# Shaping a nanobody against an HPF/RaiA family protein

The surface this nanobody covers spans several strands, their neighbouring loops and one side of a helix, mixing hydrophobic side chains with charged ones. It belongs to an HPF/RaiA family ribosome-associated protein from a Planctomycetota bacterium.

Target sequence: MQIQINSPQIQLPDALREFIERNTTEHLGHHAGMLTRIEVHLSDTNANKGGVDKRCLMEARPRGMDPLVAEHEATEFKEAFKGALDKLQRVLEKRFGKLSARERGLTE

Starting nanobody: QVQLVESGGGLVQAGGSLRLSCAASGSLGSMALAGWYRQAPGKQREVVATSDSAGDTDYADSVKGRFTISRDNDKNTVDLQMNNLKPEDTADYYCRAYFTAGGRVLEEYWGQGTQVTVSS

Every structure and binding outcome here is a prediction, with no experiment behind it. Numbering is sequential along each chain, not by an antibody scheme. Substitutions are always in the binder, and each design builds on the running best, initially the starting nanobody.

## A32I and R96L

Problem: Is the A32I/R96L variant worse at binding than the running best?

Solution: Yes, it is predicted to be worse. Ala32 in CDR1 rests on target Val69, while Arg96 in CDR3 forms a salt bridge with target Glu71 despite lying near target Arg55. Leucine removes that repulsion but also the bridge, plausibly a poor trade. The variant cannot be placed reliably, so its contacts are unknown.

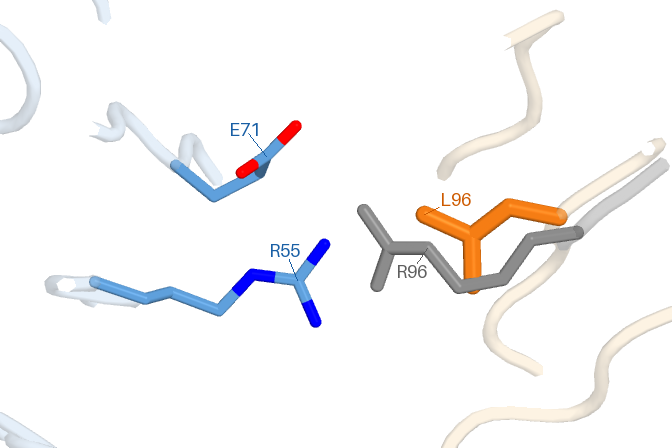
R96L beside target Arg55 and Glu71, with the old side chain gray, the new one orange and target residues blue. Dashes in these pictures mark polar contacts in a single prediction; some don't hold up in repeat predictions, and the text doesn't count them.

## S53F and Y98N

Problem: Compare the S53F/Y98N variant with the running best: which binds more tightly?

Solution: The running best, by prediction. Its CDR2 Ser53 meets target Leu68, and its CDR3 Tyr98 meets target Leu57. Phenylalanine may crowd the first site and asparagine underfill the second, though no dependable structure confirms either.

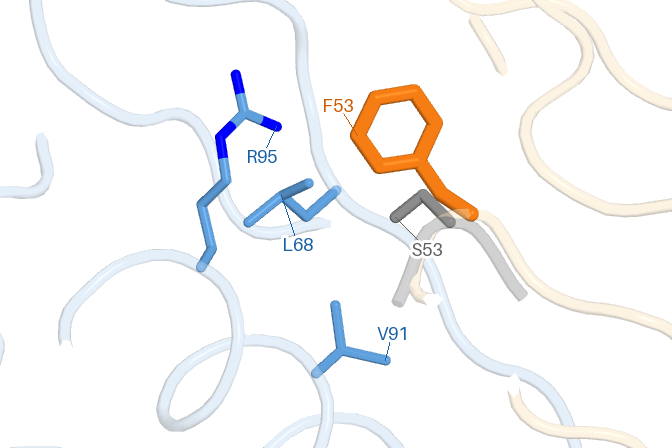
S53F with target Leu68, Val91 and Arg95.

## L33F, A101F and V105R

Problem: Could L33F, A101F and V105R give the binder a tighter hold?

Solution: Yes, a tighter predicted hold, and this design becomes the running best. CDR1 Phe33 keeps leucine's contacts with target Val69 and Glu71, perhaps covering them better with its flat ring. In CDR3, Phe101 makes no lasting contact and Arg105 only grazes target Arg61. Elsewhere, binder Ser53 gains a backbone-to-backbone hydrogen bond with target Val69, and binder Tyr98 a hydrogen bond to target Glu71.

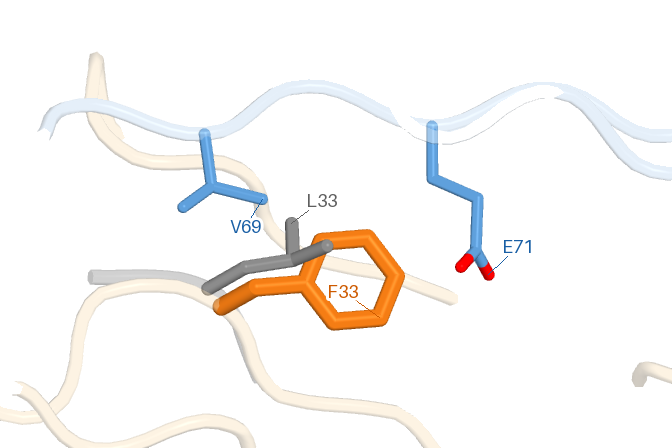
L33F with target Val69 and Glu71.

## F33Y, D58G and L106F

Problem: Imagine changing only F33Y, D58G and L106F. How would affinity compare?

Solution: Predicted affinity is much lower, and the binding geometry is uncertain. Glycine removes the salt bridge from CDR2 Asp58 to target Lys87. Tyr33 adds a hydroxyl to the ring that meets target Val69, and Phe106 enlarges a CDR3 leucine lying against target Glu59 and Val69. Any of these could contribute.

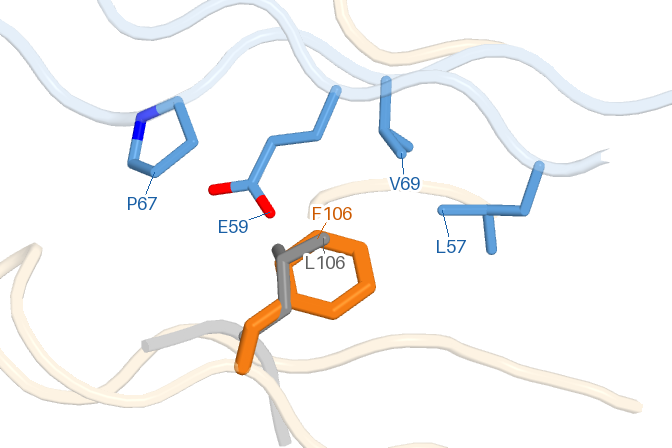
L106F with target Leu57, Glu59, Pro67 and Val69.

## S30G, D58W and R105G

Problem: After S30G, D58W and R105G, how well does this binder bind?

Solution: Less well, the prediction says, with no settled placement. CDR1 Ser30 and CDR3 Arg105 merely brush target Asp66 and Arg61, respectively. The likelier cost is Asp58, since neutral tryptophan cannot replace its salt bridge to target Lys87.

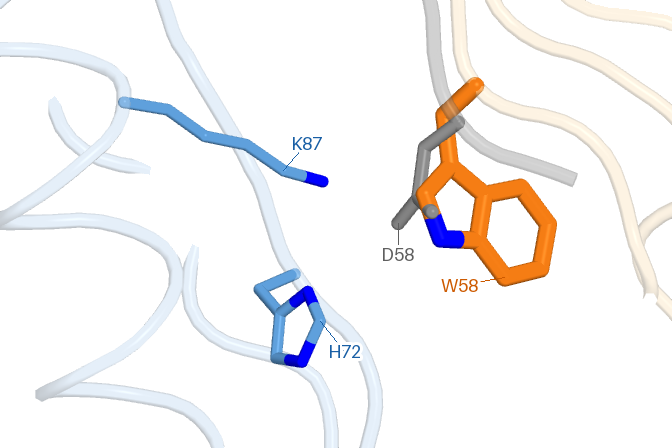
D58W with target His72 and Lys87.

## D52N and L106F

Problem: Is the D52N/L106F variant worth pursuing for binding?

Solution: No, it is predicted to bind far worse. Asparagine neutralizes CDR2 Asp52, beside target Val91, while keeping its size. Phe106 again accompanies a large loss, suggesting that its ring fits poorly against target Glu59 and Val69, but no trustworthy structure shows this.

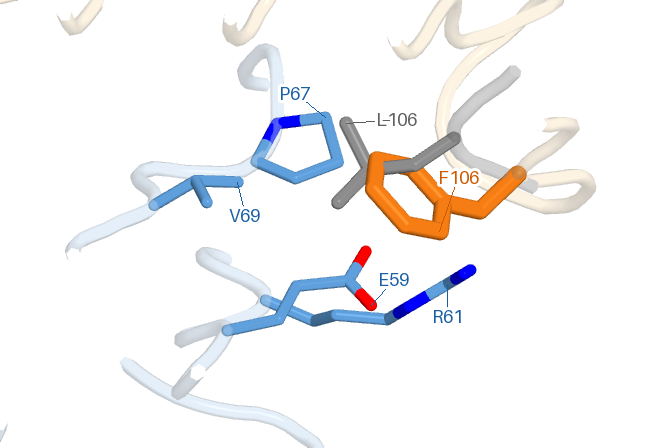
L106F with target Glu59, Arg61, Pro67 and Val69.

## D56R and R105G

Problem: Is the D56R/R105G variant worse at binding than the running best?

Solution: Yes, far worse by prediction, and its position is unresolved. CDR2 Asp56 bridges to Arg90 and Lys94 on the target helix. Arginine would turn attraction into repulsion, which probably matters more than losing the glancing contact of binder Arg105.

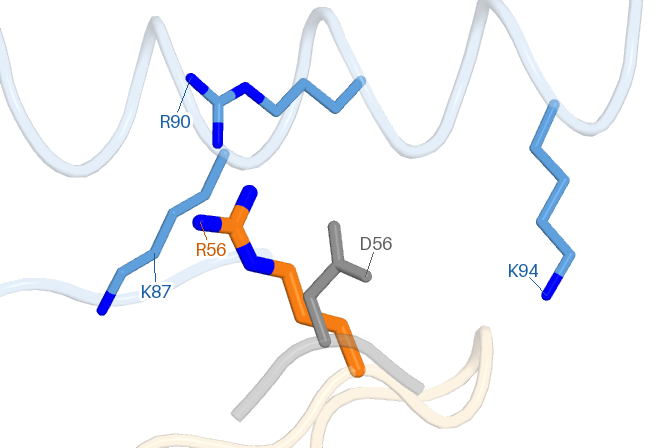
D56R with target Lys87, Arg90 and Lys94.

## D58T and R96E

Problem: Which binds more tightly, the D58T/R96E variant or the running best?

Solution: The running best, by a wide predicted margin. Thr58 gives up the salt bridge to target Lys87. Glu96 might suit target Arg55, but would repel target Glu71, its former partner. With no reliable placement, we can only infer that the broken pairs dominate.

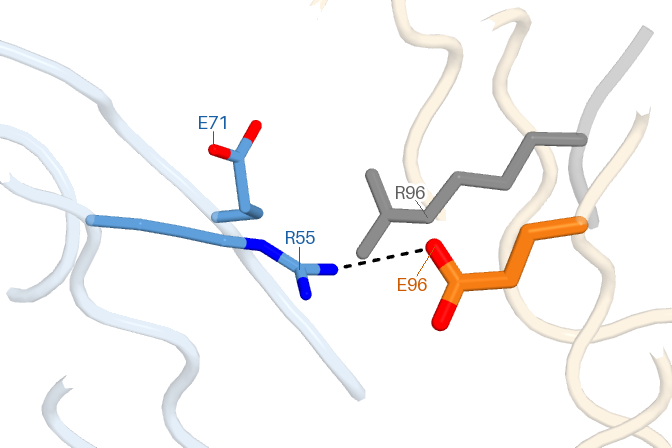
R96E with target Arg55 and Glu71.

## F33W and S53Y

Problem: Could F33W and S53Y tighten the hold?

Solution: No, the predicted hold is much looser, and the new contacts are unclear. Binder Phe33 and Ser53 both meet target Val69, the serine through hydrogen bonds to its backbone. Such bonds need a close approach, which larger side chains may prevent.

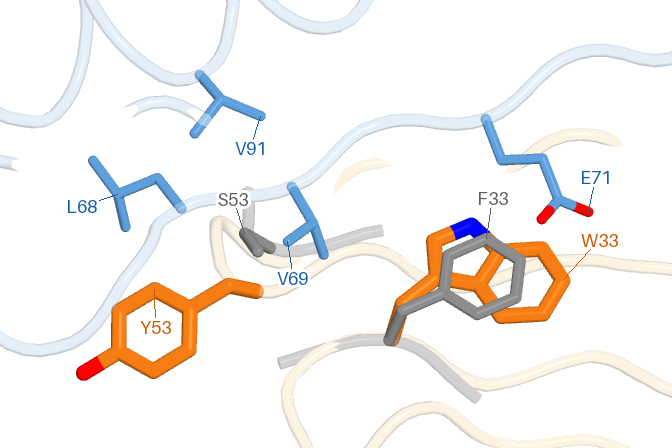
S53Y and F33W with target Leu68, Val69, Glu71 and Val91.

## F33L and T100L

Problem: Imagine the running best with F33L and T100L. How would affinity compare?

Solution: Computed affinity is lower. Leu33 still meets target Val69 and Glu71, and CDR3 Leu100 reaches target Asp66 as well as threonine's partner, Pro67. Binder Tyr98 gains a hydrogen bond to target Arg55. However, binder Ser53 loses target Leu68 and its hydrogen bonds to Val69, which may outweigh those gains.

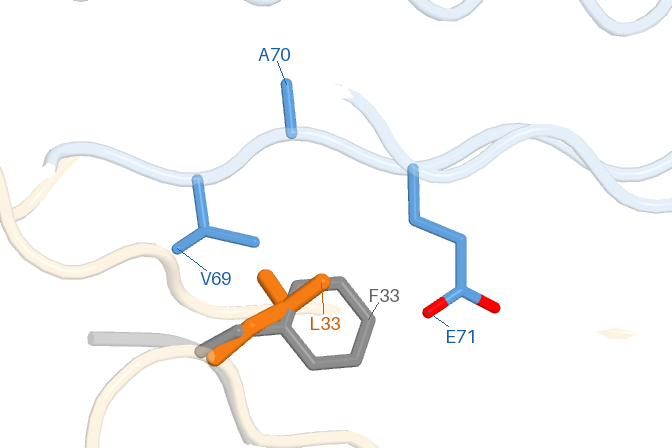
F33L with target Val69, Ala70 and Glu71.

## S30V, R105H and L106F

Problem: After S30V, R105H and L106F, how well does this binder bind?

Solution: It is expected to bind far less well, and no convincing complex emerges. Binder Ser30 and Arg105 are marginal contacts, so suspicion falls again on Phe106 crowding target Glu59 and Val69, although L106F is never tested alone.

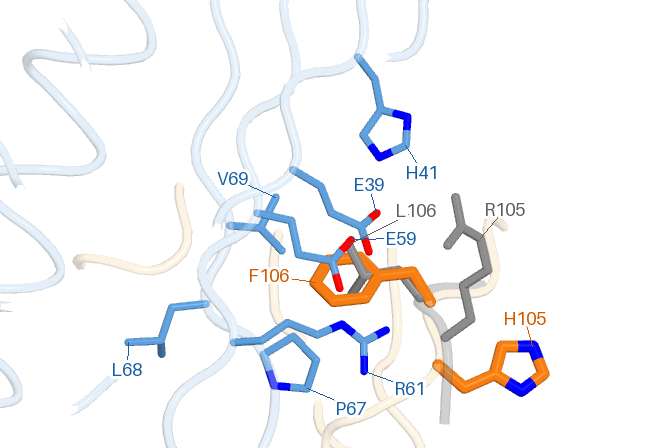
L106F and R105H, laid onto the earlier design's pose, with target residues including Glu59, Arg61 and Val69.

## F33L and G102S

Problem: Is the F33L/G102S variant worth pursuing?

Solution: No, its modelled binding is worse. CDR3 Ser102 gains a backbone hydrogen bond to target Asp66, where glycine has no stable contact. But Leu33 keeps only target Glu71, and binder Ser53 again loses target Leu68 and Val69. The repetition suggests that Phe33 helps seat CDR2 against this strand.

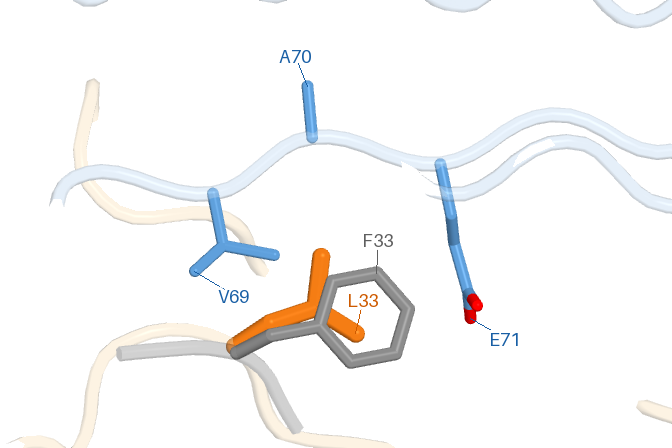
F33L with target Val69, Ala70 and Glu71.

## A32S and E108Q

Problem: Is the A32S/E108Q variant worse at binding than the running best?

Solution: Yes, far worse in the prediction, with no clear placement. Ser32 brings a hydroxyl toward hydrophobic target Val69, and CDR3 Gln108 removes a negative charge that skims target Arg55. These modest contacts do not fully explain so large a loss.

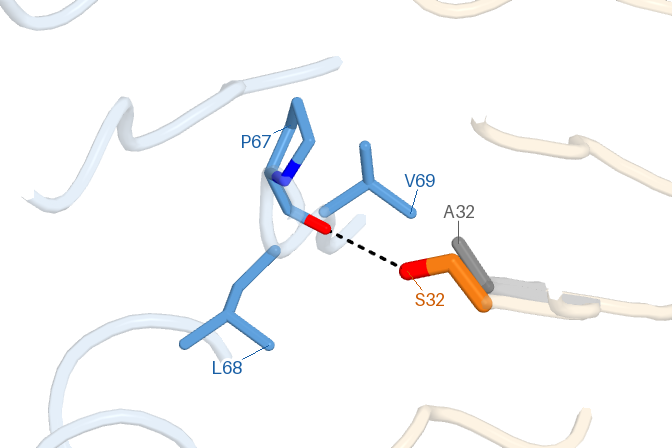
A32S with target Pro67, Leu68 and Val69.

## L28I and D52A

Problem: Compare the L28I/D52A variant with the running best: which binds more tightly?

Solution: The variant, by a large predicted margin, and it becomes the running best. CDR1 position 28 has no persistent contact either way. Asp52 lies against target Val91, whereas Ala52 meets target Ala70, plausibly avoiding the cost of burying a charge among hydrophobic groups. Binder Asp56 also gains packing against target Arg90 and Val91, and binder Tyr98 against target Glu71. Neither substitution is isolated.

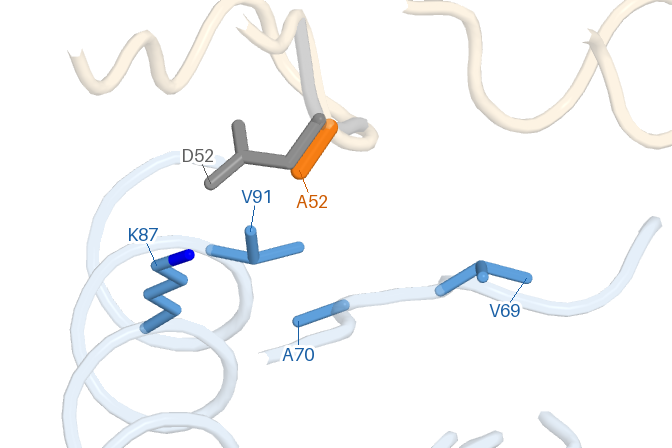
D52A with target Val69, Ala70, Lys87 and Val91.

## A54V and G55T

Problem: Could A54V and G55T give a tighter hold?

Solution: No, the computed hold is far looser, with the geometry left in doubt. In CDR2, Ala54 nestles against target Val91 and Lys94, and Gly55 just reaches Lys94. Branched side chains may crowd the helix or strain the binder's loop.

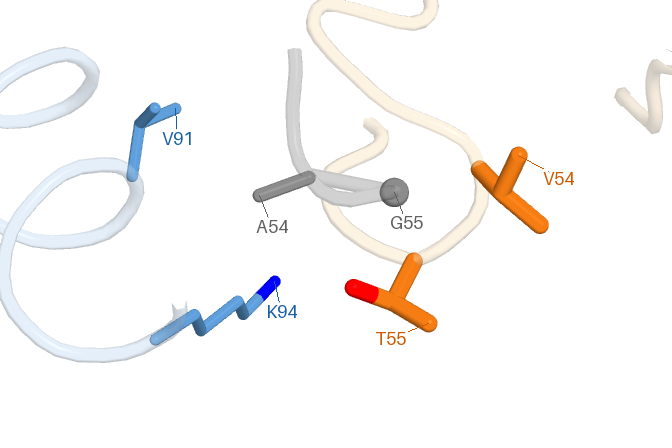
A54V and G55T, laid onto the earlier design's pose, with target Val91 and Lys94.

## D56N, G103N and L106H

Problem: Imagine changing only D56N, G103N and L106H. How would affinity compare?

Solution: Predicted affinity is much lower. Neutral Asn56 cannot keep the salt bridges to target Arg90 and Lys94. Asn103 may disturb the backbone hydrogen bond from CDR3 Gly103 to target Arg61, and His106 puts a polar ring where leucine packs. Without a credible structure, all remain suspects.

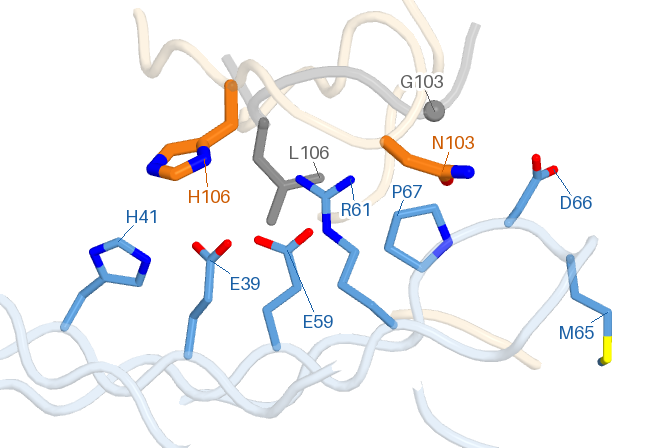
L106H and G103N with target residues including Glu59, Arg61 and Pro67.

## A32I and R104E

Problem: After A32I and R104E, how well does this binder bind?

Solution: Better, by prediction, and both substitutions are kept. Ile32 retains target Val69 and adds Asp66. CDR3 Arg104 only grazes target Arg61, whereas Glu104 makes a backbone hydrogen bond to it and a salt bridge with target Arg37, so an acid seems to suit this basic patch. Some contacts lapse, including binder Ala52 with target Ala70 and binder Leu106 with target Val69. This outcome also points to R96L as the likelier liability in the first design.

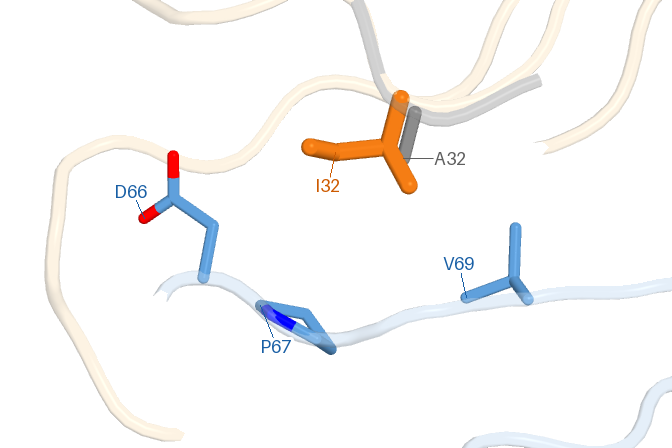
A32I with target Asp66, Pro67 and Val69.

## The resulting nanobody

The overall best carries L28I, A32I, L33F, D52A, A101F, R104E and V105R. It is predicted to bind far better than the start, with a confidently modelled interface.

Final sequence: QVQLVESGGGLVQAGGSLRLSCAASGSIGSMIFAGWYRQAPGKQREVVATSASAGDTDYADSVKGRFTISRDNDKNTVDLQMNNLKPEDTADYYCRAYFTFGGERLEEYWGQGTQVTVSS

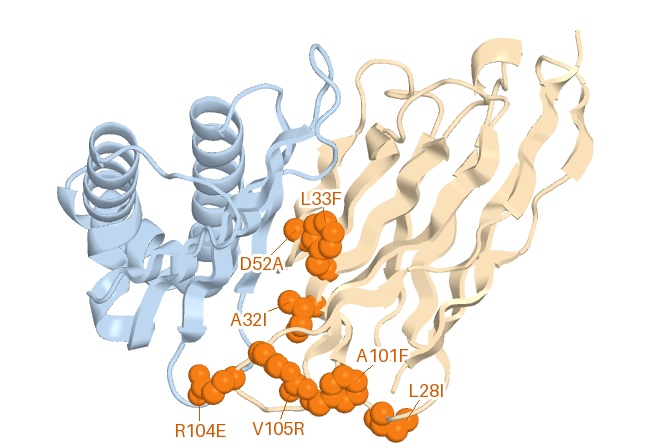
The final complex, with the target pale blue, the binder pale orange and side chains that differ from the start as orange spheres.

## What this target wants

The predictions favor hydrophobic Ile32 and Phe33 over target Val69, with a small Ser53 bonding to that strand's backbone, Tyr98 against target Leu57 and Glu71, and Leu106 beside target Glu59. Near the helix, they favor compact Ala52, Ala54 and Gly55.

Around this core they favor complementary charges: binder Asp56 with target Arg90 and Lys94, Asp58 with target Lys87, Arg96 with target Glu71, Glu104 with target Arg37, and Glu108 with target Arg55.

They disfavor breaking those pairs, replacing Phe33, putting rings at binder positions 53 or 106, and adding branched side chains at 54 and 55. Because every design combines substitutions, each single-position preference remains an inference.